# Side-chain edits to a minibinder against GrpE

The target, protein GrpE, poses a problem of mixed chemistry. Its site is a long helical surface where aliphatic and aromatic side chains lie among charged ones, next to a set of strands. A binder has to cover nonpolar surface without leaving charges cut off from both water and a partner.

Target sequence: MKKSRKKENMDSKERNQKEAERSEARNSESPAEKAGETKVSPENEPSSPEAEKNPEEACREENEILKDQLFRLAADFDNFRKRTARQMEENRKSVLEQVLLDFVEVTDNFDRAIKSARTAEDMGPIVSGIEQLSKQFFSILEKYGLERVKCEKAGEFDPHRHEAIHHIETSEVPDNTIVEIYKEGYALNEKVVRPALVSVARSPEEAEK

Starting binder, two helices joined by a loop: MDDEERLERIFRRMMEALEDLLDLFTDKMDSDNGDFFDEYYLLAIMMLRKAMRKFEVLMDIVFRRMRERKRS

Backbone model:
Amino acid sequence: MKKSRKKENMDSKERNQKEAERSEARNSESPAEKAGETKVSPENEPSSPEAEKNPEEACREENEILKDQLFRLAADFDNFRKRTARQMEENRKSVLEQVLLDFVEVTDNFDRAIKSARTAEDMGPIVSGIEQLSKQFFSILEKYGLERVKCEKAGEFDPHRHEAIHHIETSEVPDNTIVEIYKEGYALNEKVVRPALVSVARSPEEAEK
Amino acid sequence: MDDEERLERIFRRMMEALEDLLDLFTDKMDSDNGDFFDEYYLLAIMMLRKAMRKFEVLMDIVFRRMRERKRS
Repeated sequence: MKKSRKKENMDSKERNQKEAERSEARNSESPAEKAGETKVSPENEPSSPEAEKNPEEACREENEILKDQLFRLAADFDNFRKRTARQMEENRKSVLEQVLLDFVEVTDNFDRAIKSARTAEDMGPIVSGIEQLSKQFFSILEKYGLERVKCEKAGEFDPHRHEAIHHIETSEVPDNTIVEIYKEGYALNEKVVRPALVSVARSPEEAEK
Repeated sequence: MDDEERLERIFRRMMEALEDLLDLFTDKMDSDNGDFFDEYYLLAIMMLRKAMRKFEVLMDIVFRRMRERKRS
């Protein structure tokens, strides 16, 4: 109850008043004159400070408390909002820096592969080195949640992952089978950000009618 | 499948992925409107193009060695 105040219901006439009191404290109170005038009553100090004031003074004082509290809360919220925005910006910067460092690693891996390809006597070490390079490269892409959309020749067309740019008449494969892949698709954390661009088989029977 | 066909498939897949990444970063840079993010996307695009140039050198060397081996 902090004063809720209340209360106050009562008093009857109106209102509850109320307005007046329990949920509306908010600002700096400036009963400066009153603060200067309230003299010593040490033994009665905790009893009931509001009992000494008329209702208009108590309401004005509570209004100043509520205004001060609202101003502080608004300032705290604004500071939190600014701090949160800065933290999000720093997080984005950190991710981009890590991406740049991984591209440096890719570049270094290509440089090593070039040196090996120039100096190796046999093609065997070159072939296995290229296979390892490919694995390292694609593992970096997967690290950031970027994956190729599943898309294979002779596979089934999926309109959620693929976009058919034209149809090819053939009876060699079933209807709606992928015939050619013109561009690979990509998903970010399982959400397709670019569909694969493909051609799709259409039965000559359907095409002629 | 012989080694030449397997290497050609690997190189094609990697180059296509590099080109696709370049397109994705270019699209992201065009859609953002902060100088700070534009700088980072520009650096990523520059590094990606550098990687693509080195990858082309690697492909040229490897395919040249494959052709020389076939002649002997």

All structures and binding effects described here come from computation rather than measurement. Each trial edits the best design so far and is compared with it. Binder positions run from 1 to 72, and all higher numbers belong to the target.

## The first helix and the flanks of the site

Following R13->Q/A17->Q in trial 1, the complex shows greatly impaired predicted binding. On the binder's first helix, R13 lies against target F138 and makes a backbone hydrogen bond with R148, despite their like charges, whereas Q13 has no lasting contact. Q17 keeps alanine's contact with F138 but trades F137 for R148. Both the lost arginine contacts and a polar amide beside aromatic rings may contribute.

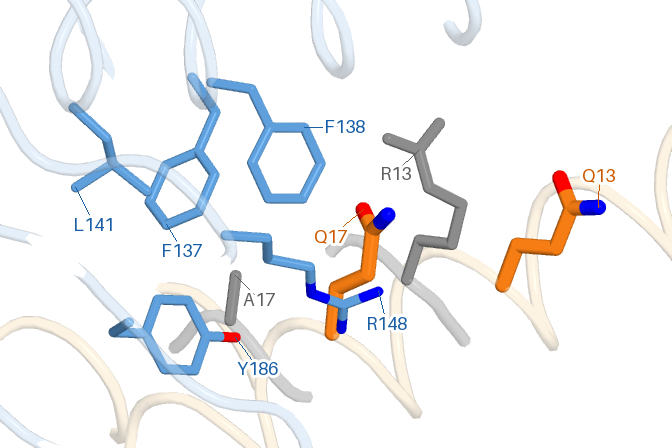
R13->Q/A17->Q near target F137, F138 and R148, with old side chains in gray, new ones in orange and target residues in blue. Only one of the repeated predictions is pictured each time, with dashes for its possible hydrogen bonds; the discussion ignores those that don't recur across predictions.

Upon L21->I/V62->I/M66->R in trial 2, the complex is predicted to form far less readily. Originally, L21 meets target L141, while V62 and M66 on the second helix meet I126 and M123. The edited binder cannot be placed reliably, so there are no new contacts to explain the loss.

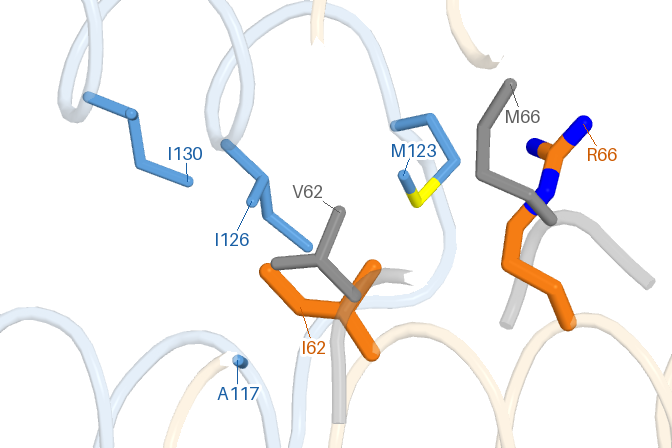
V62->I/M66->R beside target M123, I126 and I130.

The bottom line on Y40->R/V62->I/R69->H, trial 3, is much poorer predicted binding. Y40, early in the second helix, rests against target K93, L96 and L100 and hydrogen-bonds to E97; at the other end, R69 touches M123. Again no dependable binding geometry emerges. This trial and the previous one share V62->I, but neither isolates it.

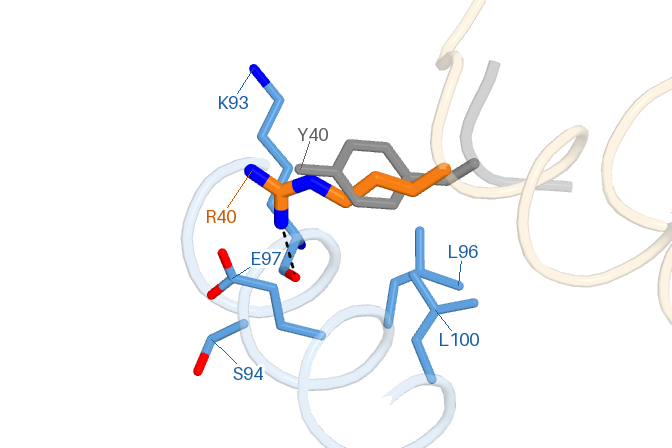
Y40->R among target K93, L96, E97 and L100.

## The aromatic patch and its surroundings

Swap in E16->N/L18->V/F25->L for trial 4, and the binder ends up weaker in the prediction. V18 retains target F137 but no longer reaches F110, and L25 gives up the phenylalanine's contact with F103. Position 16 only grazes R148 in either form, so reduced coverage of the aromatic rings is the likelier cause.

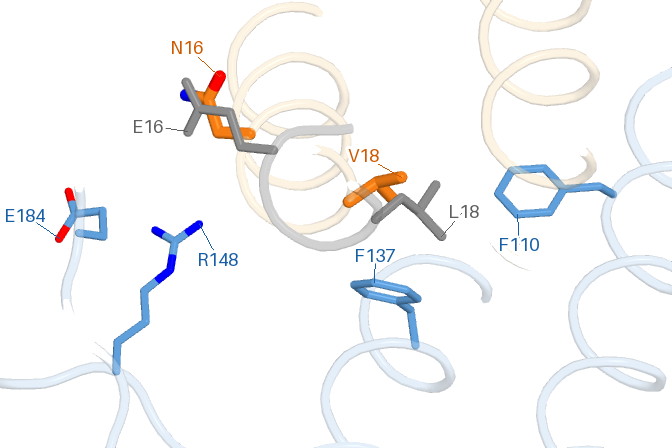
E16->N/L18->V with target F110, F137, R148 and E184.

The outcome of A17->V/M66->V, trial 5, is no real change in computed binding. V17 keeps target F137 and F138 and adds Y186, while V66 still meets M123. Both positions appear to accept a small branched nonpolar residue, but the edits are not carried forward.

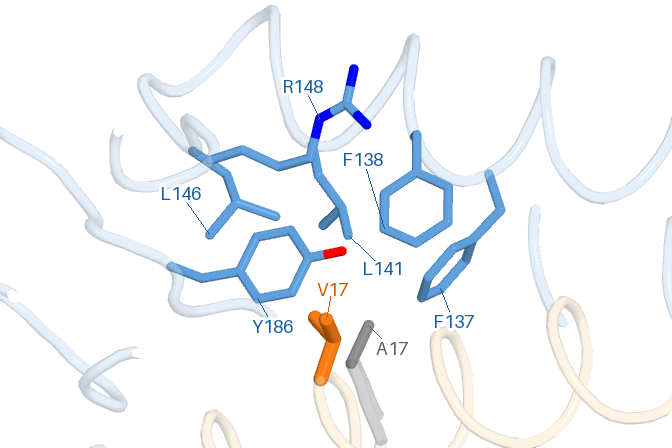
A17->V near target F137, F138 and Y186.

Following M47->W/V57->Q in trial 6, modelled binding is impaired. Midway along the second helix, M47 covers target F103 and V104. The tryptophan exchanges V104 for V106 and hydrogen-bonds to T107 and the F103 backbone. Q57 only brushes I114, against which valine sits. The new hydrogen bonds apparently fail to offset the altered packing and the loss of a salt bridge from binder D23 to target K183.

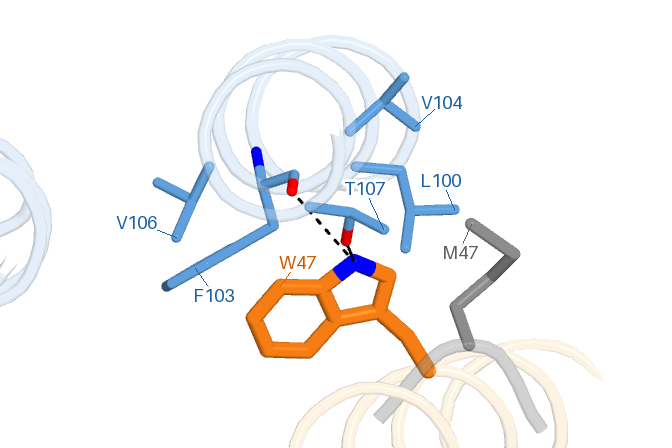
M47->W beside target F103, V104, V106 and T107.

## The binder's loop and second helix

Upon A17->V/Y40->E/A51->V in trial 7, the complex is expected to form about as readily. E40 stays against target K93 and L96 but loses L100 and the hydrogen bond to E97. V17 preserves the contacts with F137 and F138, and V51 adds V106 to alanine's F110. The valines may compensate for the tyrosine, or glutamate may suit the nearby lysine. The starting design remains the best so far.

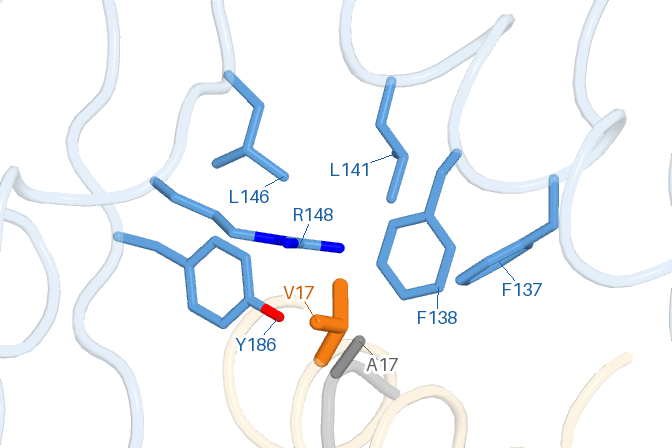
A17->V with target F137, F138, L141 and L146.

For D3->A/Y40->L, trial 8, the bottom line is poorer computed binding. Near the binder's N terminus, A3 almost loses aspartate's contact with target V127. L40 keeps K93 and L96 but not E97 or L100. Because E40 gives up the same contacts without a net penalty, their loss alone does not explain this result.

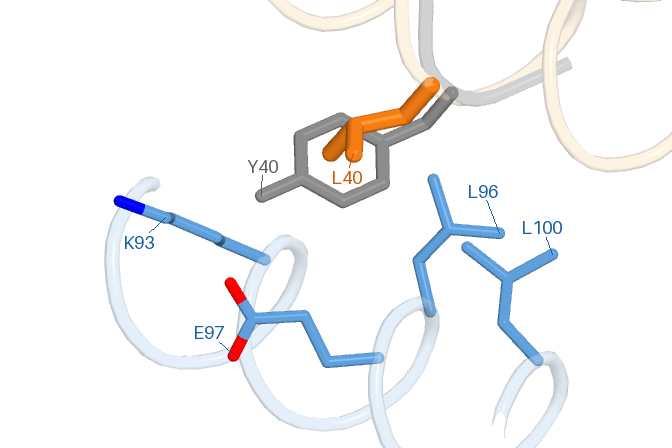
Y40->L facing target K93, L96, E97 and L100.

With F36->Q/F55->A swapped in for trial 9, the design ends up a stronger predicted binder. In the loop, F36 sets a nonpolar ring against target E89, whereas Q36 offers that acidic residue a hydrogen bond. On the second helix, A55 still touches F110, which binder L58 now reaches as A51 draws away. Binder Y41 also gains a hydrogen bond to target R92. A better polar match, relief of crowding near F110, or both could account for the gain. Both edits are carried forward.

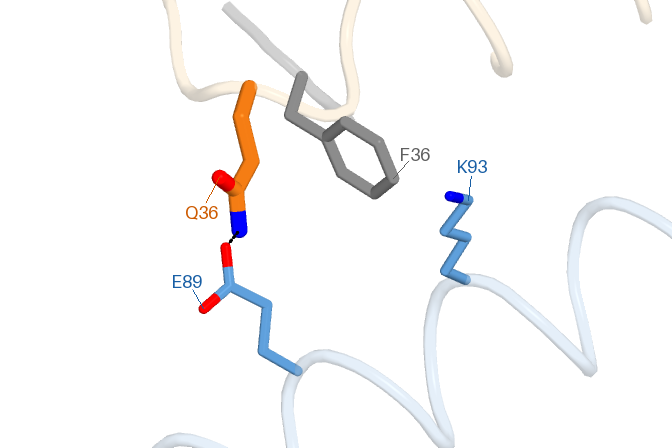
F36->Q next to target E89 and K93.

The outcome of F37->M/A51->L in trial 10 is essentially unchanged predicted binding relative to this new best. M37 holds target R92, K93 and L96 but loses E89, and the Q36 hydrogen bond disappears. L51 settles against F103, V106, T107 and F110, a surface that alanine scarcely reaches. Gains along the helix may cancel losses in the loop, and neither edit is kept.

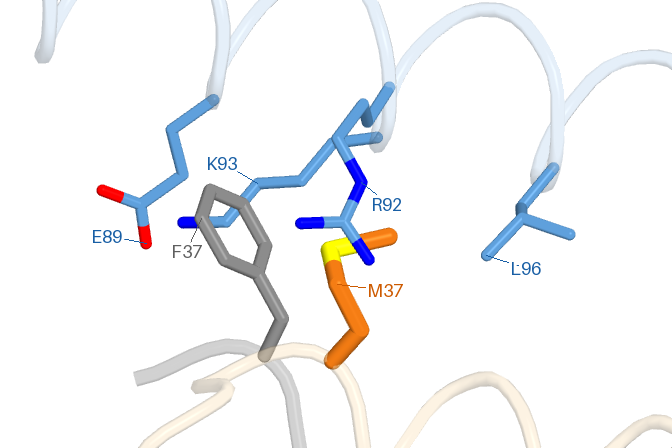
F37->M among target E89, R92, K93 and L96.

## The target's loop, strands and central helices

Following R6->W/M14->L/R69->I in trial 11, the complex shows about the same modelled binding. W6 replaces a salt bridge to target E131 with packing along V127, I130 and E131. L14 keeps F137 and F138 but lacks methionine's reach to F110, L133 and S134, while I69 lies along E121, D122 and M123. Contact seems to be redistributed without benefit, and the best design so far stands.

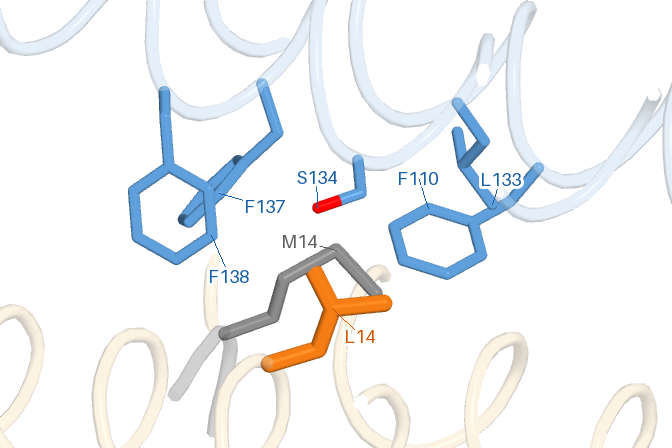
M14->L near target F110, L133, S134, F137 and F138.

Upon Y41->F/L48->E/R65->M in trial 12, the complex is computed to form much less readily. F41 lacks the hydroxyl that bonds to target R92, and binder D35 loses its salt bridge to that residue. M65 exchanges hydrogen bonds to the backbone of A117 and A120 for contact with M123 and I126. E48 puts a carboxylate in place of leucine against F103. Removing water from that charge is plausibly costly, although its effect is not isolated.

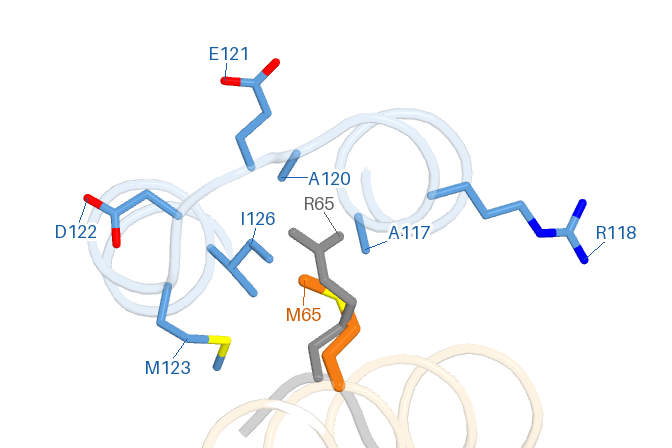
R65->M beside target A117, A120, M123 and I126.

The bottom line on I10->L/D20->V/R65->K, trial 13, is improved predicted binding. L10 keeps target E131 and adds I130. V20 gives up a salt bridge to R194 and instead lies against that residue and Y186 on the strands. K65 retains the hydrogen bonds to the backbone of A117 and A120 and also bonds to that of R118. Binder R13 and A17 now engage Y186, and E16 bonds to the E184 backbone, suggesting that the first helix fits the strands more closely. All three edits are carried forward.

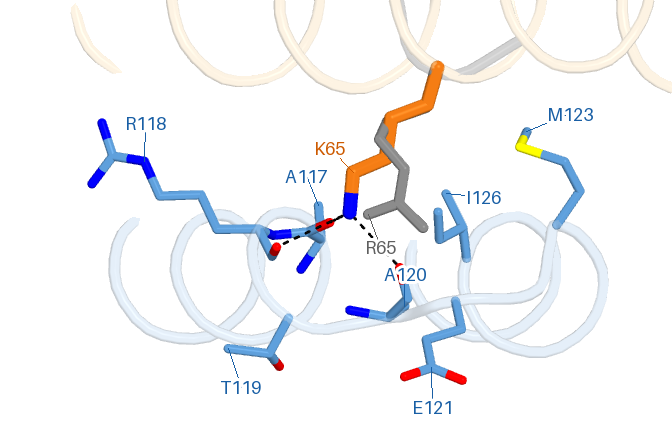
R65->K near target A117, R118 and A120.

Swap in M14->W/E16->Y/M66->L for trial 14, and the expected result is a weaker binder. W14 keeps all of methionine's partners and adds target I130, and L66 still meets M123. Y16 replaces the salt bridge to R194 with a hydrogen bond and loses the bond to the E184 backbone. The backbone hydrogen bond between binder R13 and target Y186 also disappears. Bulkier rings may disturb this polar network at the strands.

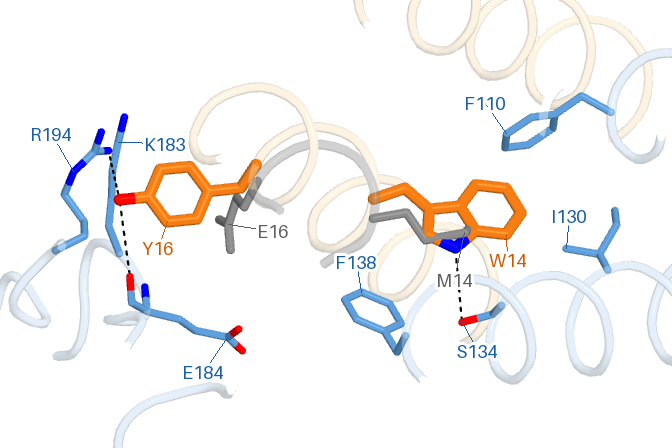
M14->W/E16->Y with target F110, I130, F138, K183, E184 and R194.

The outcome of L18->R/K54->M in trial 15 is a large loss of predicted binding. L18 rests on target F137, but R18 finds no stable partner, and nearby binder M14 loses F110 and L133. M54 keeps lysine's neighbours and adds I114, yet cannot form its salt bridge to D111. Adding charge at an aromatic surface and removing it opposite an acid could each be damaging.

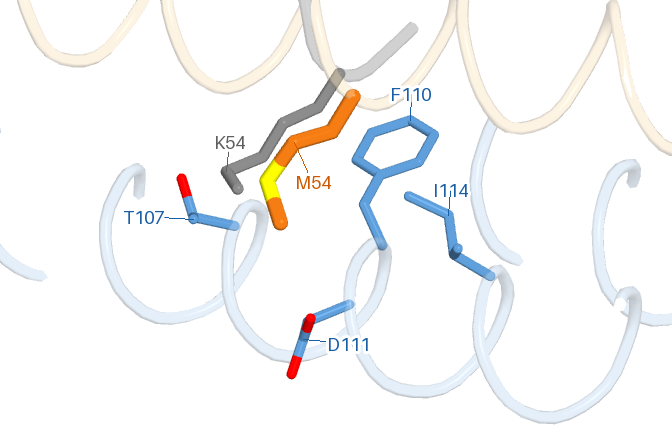
K54->M facing target T107, F110, D111 and I114.

Following K65->M/M66->W in trial 16, computed binding is about the same, and the edits are not retained. M65 loses lysine's hydrogen bonds to the target backbone and meets M123 and I126 instead, while W66 stays on M123. Nonpolar contact can apparently substitute here, which points toward position 41 or 48 as the source of the loss in trial 12.

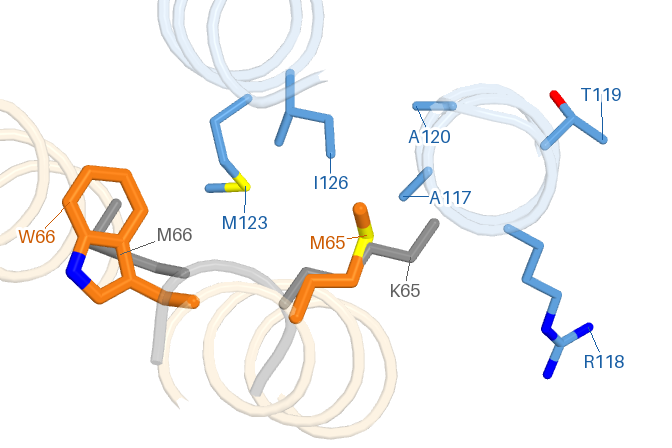
K65->M/M66->W beside target A117, A120, M123 and I126.

Upon D35->E/K65->R in trial 17, the complex is predicted to form about as readily. R65 bonds to the backbone of target A117 and A120, losing R118 but touching I126. In the binder's loop, E35 loses aspartate's salt bridge to R92, and Q36 loses its hydrogen bond to E89. These polar contacts may contribute little, perhaps because water competes for them. Neither edit is kept.

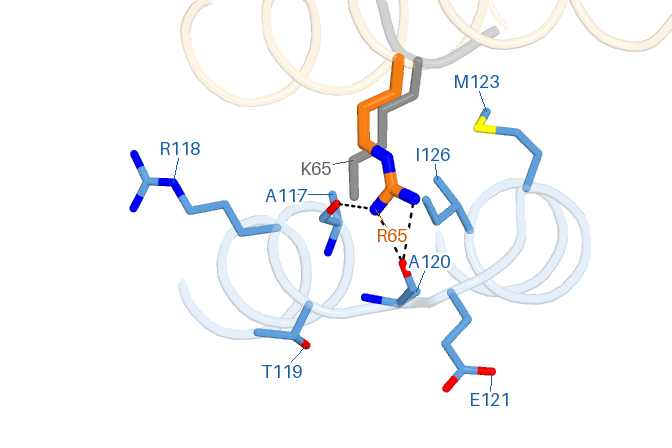
K65->R near target A117, R118, A120 and I126.

## The whole interface

The best design overall comes from trial 13 and carries I10->L/D20->V/F36->Q/F55->A/R65->K. It is predicted to bind far better than the starting design, and its interface is modelled with confidence.

Final sequence: MDDEERLERLFRRMMEALEVLLDLFTDKMDSDNGDQFDEYYLLAIMMLRKAMRKAEVLMDIVFRKMRERKRS

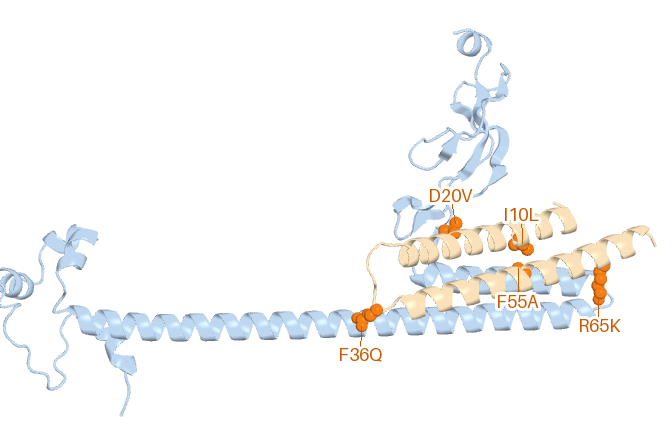
The final complex, with the target in pale blue, the binder in pale orange and side chains that differ from the start as orange spheres.

The predictions favor a nonpolar binder face over the target's phenylalanines. Binder M14, A17 and L18 cover the region around F137 and F138, while F25, M47 and L48 cover F103, and A55 and L58 meet F110. Conservative nonpolar replacements are tolerated at positions 14, 17 and 51, and position 66 accepts both valine and tryptophan. Around this face, the favored design sets K54 against target D111, E16 against R194, and Y40 along the helix from K93 to L100.

The predicted gains come with glutamine at 36 together with alanine at 55, and with leucine at 10 and valine at 20 together with lysine at 65. No single edit can take the credit, though variants with arginine or methionine at 65 fare about as well as lysine.

On the evidence of combined edits, the predictions favor avoiding polar or charged residues at 17, 18 and 48, shorter side chains at 18 and 25, tryptophan at 14 or 47, and loss of charge at 16 or 54. Overall, they favor nonpolar side chains sized to fit the target's aromatic surface, with complementary charges along its edges.